Engineer: The target is paired immunoglobulin-like type 2 receptor beta isoform X2, from Phocidae.

Target sequence: MGLSLLLSLLLLPTCLQAGSSDECDLYPDYGIEQPNHLSAPVGGSVHINFSFYYCWQLANDPRVSVALRRERFHGEVIYNSTGPFIHEEYKNRICLNLPKGQKFGSLQISNLRKEDEHIYFCRVQVETLRDGTKLWQSLQGTRLTITHE

Starting binder: SEEEERERRREENRRAIAEVFAAGREAGIEAITVEYNDEDGNPVMENFLAEEMGPATVRRVFEPRAMSAAPPRYIIEGRRYESAEEAIAALRAR

The two are predicted to dock like this:
């Protein structure tokens, strides 16, 4: 009963504990992937397809928000799914497709103008179960080139 | 006073961030993430590119009411450092 049961208990659920938080604490693994460059004609549309990953456990019924900044890494926010907010220059031209629970989606910019030629950075915010709110942004962004016939 | 001490600690946090940013730029680091507690004590993180690691950014993002007196942590090249001293030492060892 004694040592044999204790050894059995020590060998059980190692994988449950090993996967919880220790590696995320020392080596936080998170990021956003989006295309480096997209091109489309004036009047057309682009889809900035993005995916994100993280090592934290999310809260129950977590809020996930997606934002878009233009021009610089800490540049002007032109879209935020929470709020919601959309910059006047982009009114009725930005649509987010991010199904609940998925870690990938698409930001569409439609009716493109030459003035839309910027670098765009996706930014994600999530509520975690034990580590508070986390927000991070794509490092490289997507450079959008607008072509004219 | 206690108010003066809390103010001093917040200023120390901003100064520490500025020192980490400077060391990161000198080391050629692409980006640094700062993990800090906001005014209400909630943990928050924000990442910064090398060209944005200047004193003006620290003043704009980490104004006195933006963070608590608790010292921030840093994520650099996928590893968390528990203090500015630890982060700077790692950056200078490159």
């Amino acid at each position: 009963m004694g040592l044999s049961l204790l050894l059995s208990l020590l060998l059980l659920p190692t994988c449950l504990q090993a996967g919880s938080s220790d590696e995320c604490d020392l080596y936080p693994d998170y990021g956003i992937e989006q295309p480096n460059h997209l091109s489309a004609p004036v009047g057309g549309s682009v889809h900035i397809n993005f995916s994100f990953y993280y090592c934290w456990q999310l809260a129950n019924d977590p809020r996930v928000s997606v934002a878009l900044r233009r021009e610089r890494f800490h540049g002007e926010v032109i879209y935020n799914s929470t709020g919601p907010f959309i910059h006047e220059e982009y009114k009725n031209r930005i649509c987010l497709n991010l199904p609940k629970g998925q870690k990938f989606g698409s930001l569409q910019i439609s009716n493109l103008r030459k003035e839309d030629e910027h670098i765009y950075f996706c930014r994600v915010q999530v509520e975690t179960l034990r580590d508070g709110t986390k927000l991070w942004q794509s490092l490289q962004g997507t450079r959008l080139t607008i072509t004219h016939e | 006073s206690e108010e003066e001490e809390r103010e001093r600690r917040r200023e120390e946090n901003r100064r520490a961030i500025a020192e980490v940013f400077a060391a990161g730029r000198e080391a050629g680091i692409e980006a640094i993430t700062v993990e800090y507690n906001d005014e209400d004590g909630n943990p928050v993180m924000e990442n910064f590119l090398a060209e944005e690691m200047g004193p003006a950014t620290v003043r704009r993002v980490f104004e006195p009411r933006a963070m608590s007196a608790a010292p921030p942590r840093y994520i650099i090249e996928g590893r968390r450092y528990e203090s500015a001293e630890e982060a700077i030492a790692a950056l200078r060892a490159r």

Analyst: Every structure and binding verdict here is a prediction from a modelled interface, not a measurement.

Engineer: The first trial is R80Q, in the binder's fourth strand. What happens?

Analyst: R80 has no dependable contacts, since the starting design cannot be placed reliably on the target. Predicted affinity falls with glutamine. Placement stays uncertain, so contacts cannot explain why.

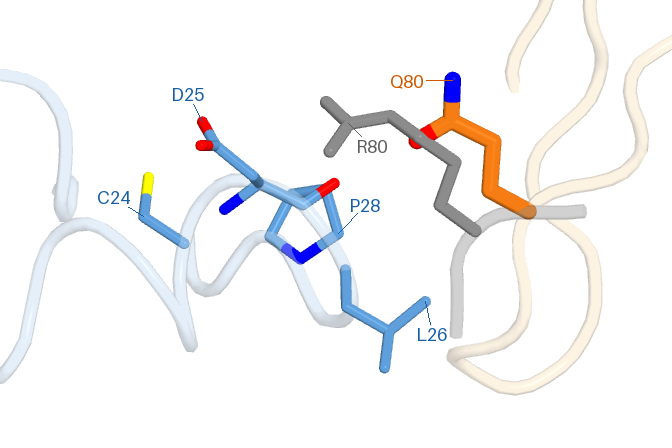
R80Q near target C24, D25, L26 and P28, with the old side chain gray, the new one orange and target residues blue. These views use one predicted model apiece and draw its polar contacts as dashes; the discussion ignores those that don't recur across predictions.

Engineer: And A31G, in the first strand?

Analyst: A31's partners are likewise unknown. The variant underperforms in silico and still lacks a clear pose. Glycine's flexibility may loosen the strand.

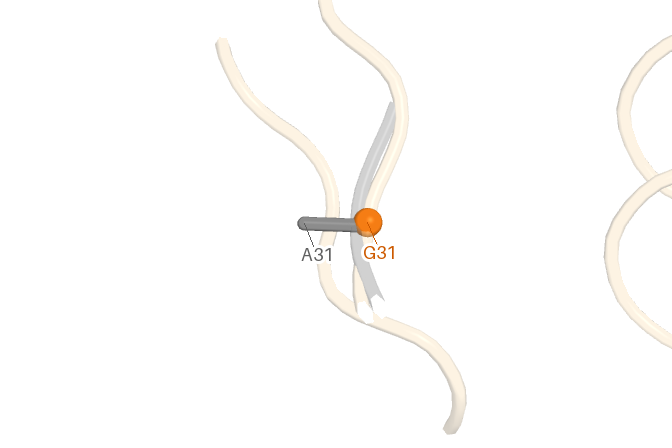
A31G, with the old binder laid onto the new pose and no target residue close enough to draw.

Engineer: What about L49A, in the second strand?

Analyst: L49 has no assignable partner either. Predicted affinity rises, and this becomes the working design. A credible pose appears, with A49 against target F73. The smaller side chain may let the strand settle beside that ring.

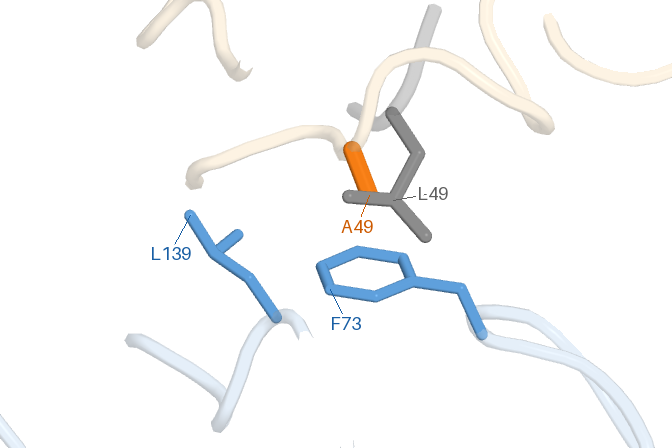
L49A with target F73 and L139.

Engineer: How does V44E fare, along the same strand?

Analyst: V44 only grazes target T133 and L135, yet the modelled interaction gets much weaker and the pose becomes unreliable. Valine's branched side chain favors strands, so it may support the local backbone better than glutamate does.

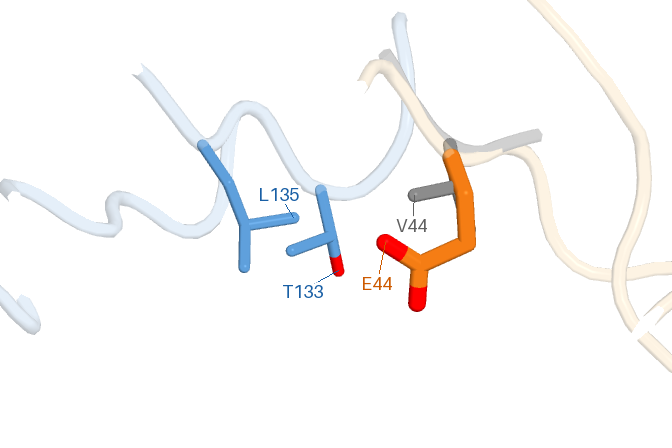
V44E laid onto the earlier design's pose, beside target T133 and L135.

Engineer: What does the loop substitution E77L do?

Analyst: E77 hydrogen-bonds through its backbone to target Y27. The leucine version is predicted to bind worse, with no trustworthy placement. Leucine could make the same backbone bond, so that contact doesn't explain the loss.

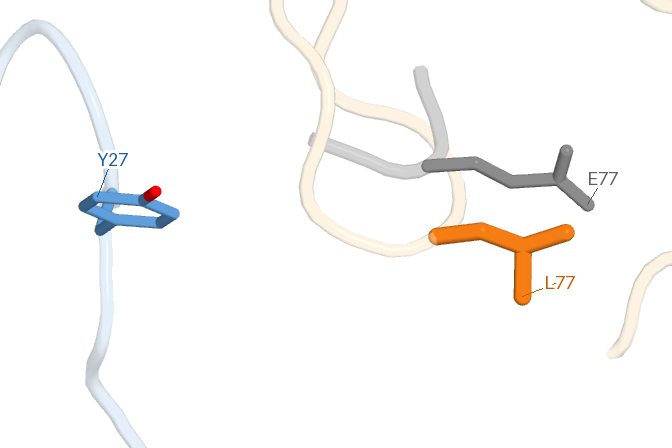
E77L beside target Y27.

Engineer: And M45F, in the second strand?

Analyst: M45 nestles among target Y30, W56, K134 and W136, while its backbone pairs with those of T133 and L135. Predicted affinity falls sharply, and docking becomes uncertain. A rigid ring probably fits poorly where flexible methionine can bend, disturbing the strand pairing.

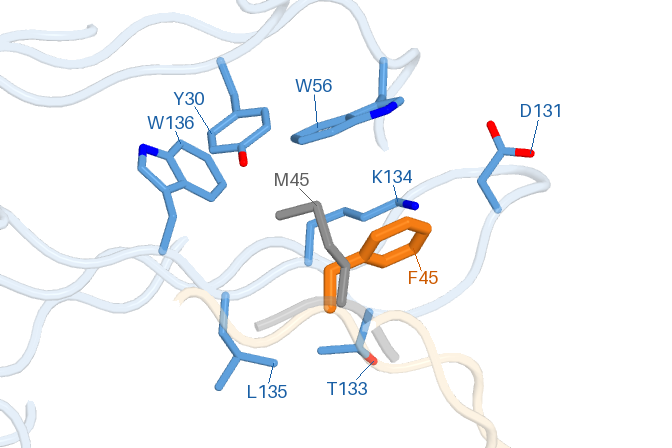
M45F laid onto the earlier design's pose, among target residues including Y30, W56, K134 and W136.

Engineer: What comes of T33V, in the first strand?

Analyst: T33 hydrogen-bonds to target Y30. Predicted affinity is about level, so threonine stays. Valine merely brushes Y30, while binder T57 now rests against target H74 and binder R60 hydrogen-bonds to H74's backbone. Those gains may offset the lost hydroxyl.

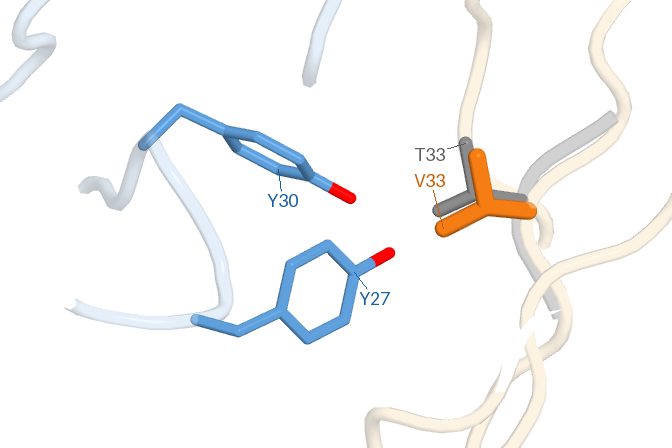
T33V with target Y27 and Y30.

Engineer: How about V44P?

Analyst: This replaces the valine that skims target T133 and L135. The variant is less likely to bind, by the model, and has no settled pose. Proline lacks a backbone NH and, like glutamate, may support this strand less well than valine.

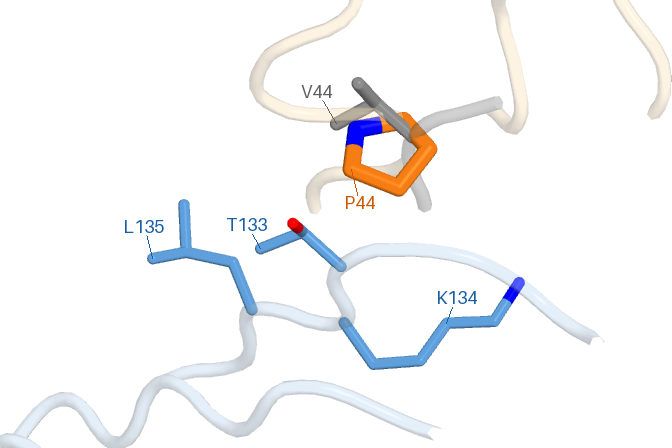
V44P beside target T133, K134 and L135.

Engineer: What happens with E30L, in a loop?

Analyst: E30 lies against target L139 and hydrogen-bonds to Q140. The modelled interaction gets weaker, leaving the placement in doubt. Leucine's side chain cannot hydrogen-bond, which may be the cost.

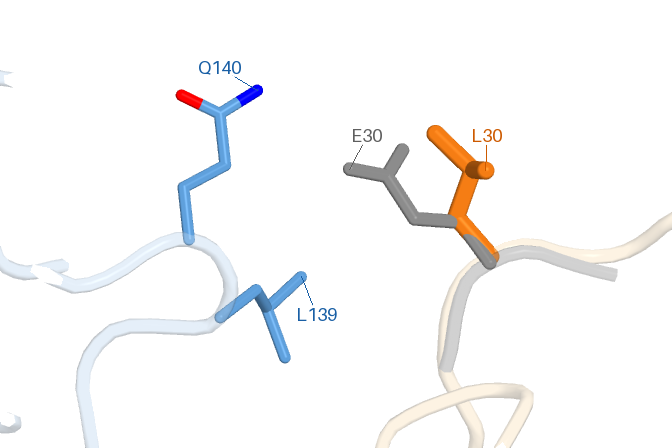
E30L with target L139 and Q140.

Engineer: And next door, A31F?

Analyst: In the working design, A31 sits against target L139. Phenylalanine underperforms badly in silico, with no reliable pose. The ring probably needs more room than exists. Glycine also lost, though in the starting design, so alanine may balance compactness with backbone stability.

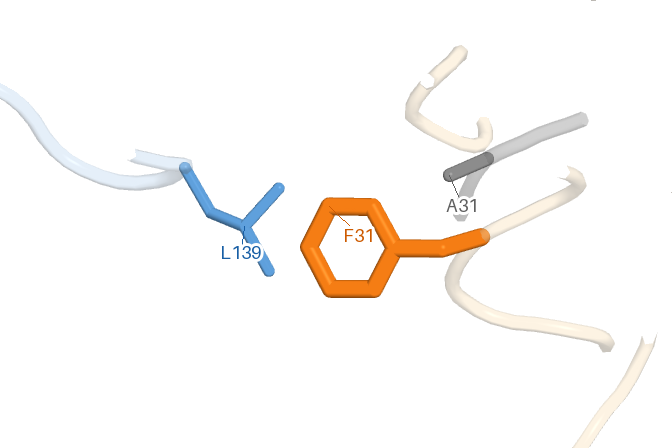
A31F beside target L139.

Engineer: What does T57L do, in the second helix?

Analyst: T57 makes only glancing contact with target H74. Predicted affinity rises greatly, and the substitution joins L49A in the working design. L57 presses against H74, plausibly because its longer nonpolar side chain reaches the ring. Binder E52 gains contact with target R72 and hydrogen bonds to the backbones of F73 and H74. These may outweigh the hydrogen bonds lost from binder E30 to target Q140 and from binder E46 to H74.

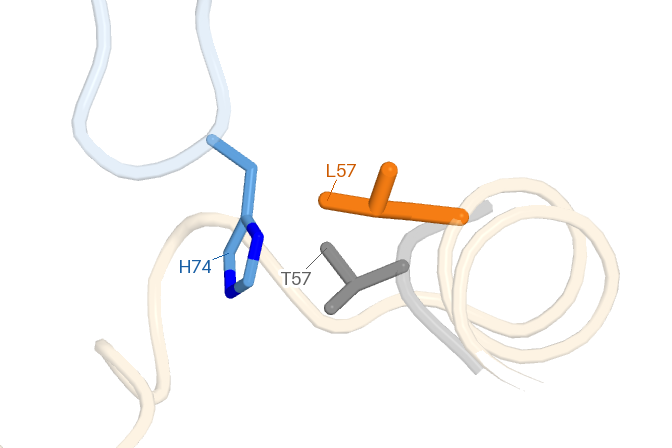
T57L beside target H74.

Engineer: How does N47S fare, in the second strand?

Analyst: N47 leans on target W136 and hydrogen-bonds to the backbone of Q137. The serine version is predicted to bind far worse and cannot be positioned with confidence. Serine is polar too, but probably too short to preserve those contacts.

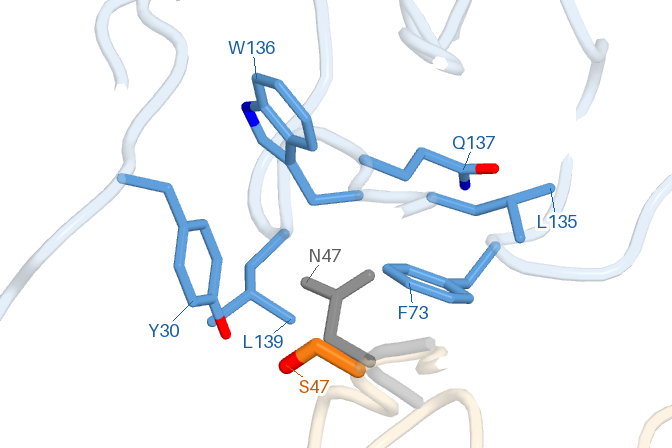
N47S laid onto the earlier design's pose, near target residues including W136 and Q137.

Engineer: And A49Y?

Analyst: A49 rests on target F73. With tyrosine, the modelled interaction gets far weaker. The binder adopts a different pose, with Y49 against target P28. Since alanine also beats leucine here, the space beside F73 seems to suit a small side chain.

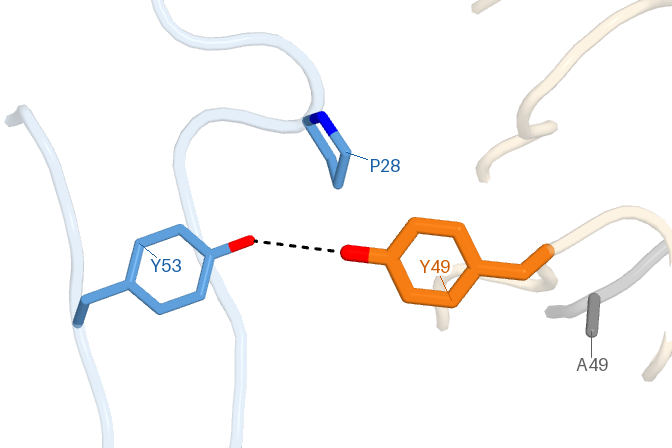
A49Y with target P28 and Y53, the old binder laid onto the new pose.

Engineer: What about M45Y?

Analyst: M45 now touches target Y30, W56 and K134, still pairing with the T133 and L135 backbones. Tyrosine makes binding much less likely, by the model, and no clear pose remains. As with phenylalanine, shape is the likely problem: aromatic neighbors don't guarantee room for another ring.

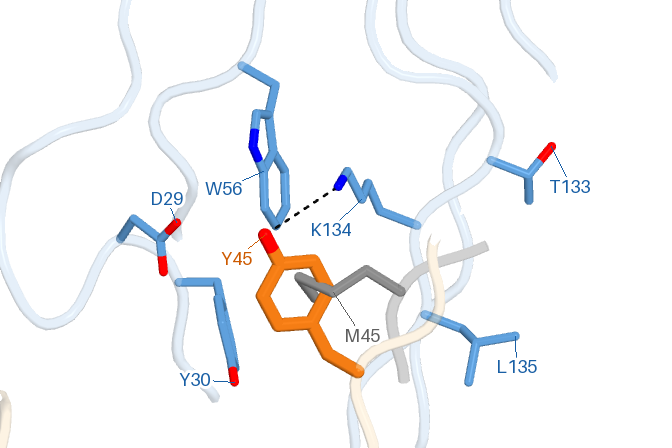
M45Y among target residues including Y30, W56 and K134.

Engineer: What does T33V do with L57 present?

Analyst: T33 still hydrogen-bonds to target Y30. Predicted affinity is essentially unchanged, and the substitution is not kept. Valine only grazes Y30, suggesting that a similarly shaped residue can manage without that bond.

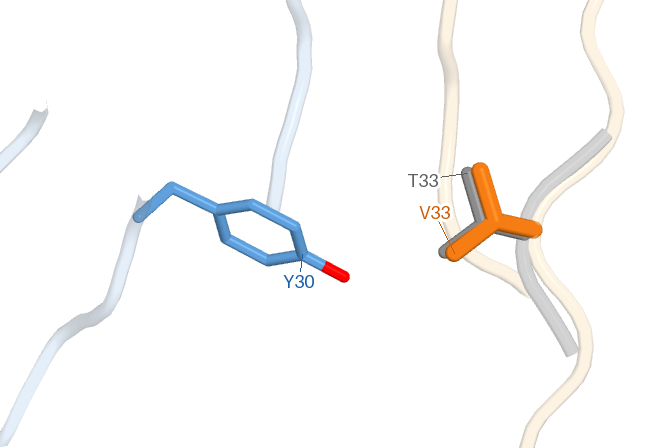
T33V beside target Y30.

Engineer: And G78N, in a loop?

Analyst: G78 scarcely reaches target Y27. The variant performs about the same in silico, so glycine stays. Asparagine makes fuller contact with Y27, but that brings no evident benefit.

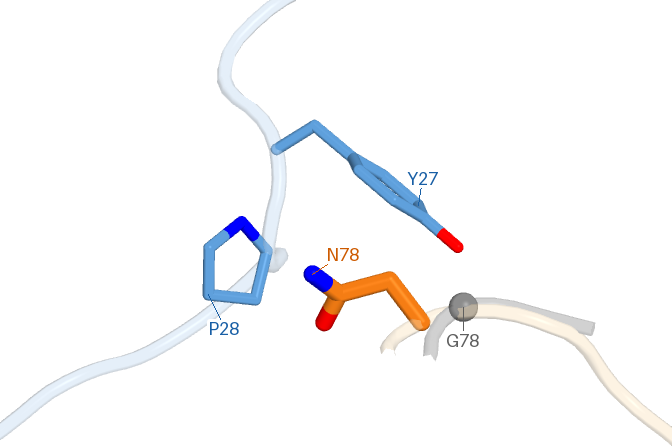
G78N with target Y27 and P28.

Engineer: How does M45F fare in this working design?

Analyst: M45 lies against target Y30, W56 and K134, with its backbone bonded to T133 and L135. Predicted affinity falls steeply, and the pose is again unresolved. The ring apparently fits poorly with or without L57.

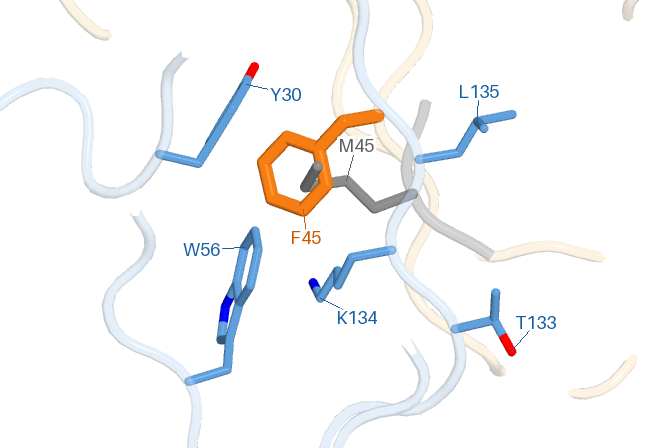
M45F with target Y30, W56, T133, K134 and L135.

Engineer: Which design is best overall?

Analyst: The one carrying L49A and T57L. It has a confidently modelled interface and is predicted to bind far better than the start.

Its sequence: SEEEERERRREENRRAIAEVFAAGREAGIEAITVEYNDEDGNPVMENFAAEEMGPALVRRVFEPRAMSAAPPRYIIEGRRYESAEEAIAALRAR

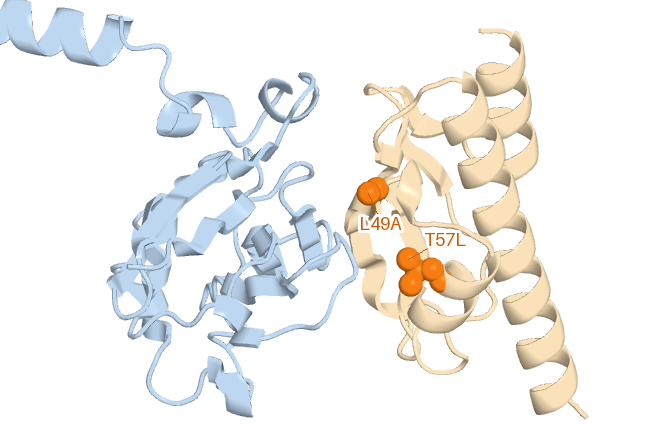
The final complex, with the target pale blue, the binder pale orange and the L49A and T57L side chains as orange spheres.

Engineer: What does this target want from a binder?

Analyst: The predictions favor a binder strand that pairs with the target's backbone at T133 and L135, here through P43 and M45. Along it, they prefer strand-forming valine at 44, flexible methionine at 45 against target Y30, W56 and K134, and asparagine at 47 reaching target W136 and Q137. Binder N42 hydrogen-bonds to target T133, E46 forms a salt bridge with target R123, and F48 touches target H74, though no trial tests those positions.

Around that strand, the predictions favor small alanines at binder 31 and 49, facing target L139 and F73, and leucine at 57 against target H74, with binder E52 bonding to the same target loop. Binder 33 accepts threonine or valine, and 78 glycine or asparagine.

They disfavor aromatic rings at binder 31, 45 and 49, glycine at 31, serine at 47, glutamate or proline at 44, and leucine in place of the loop glutamates at 30 and 77.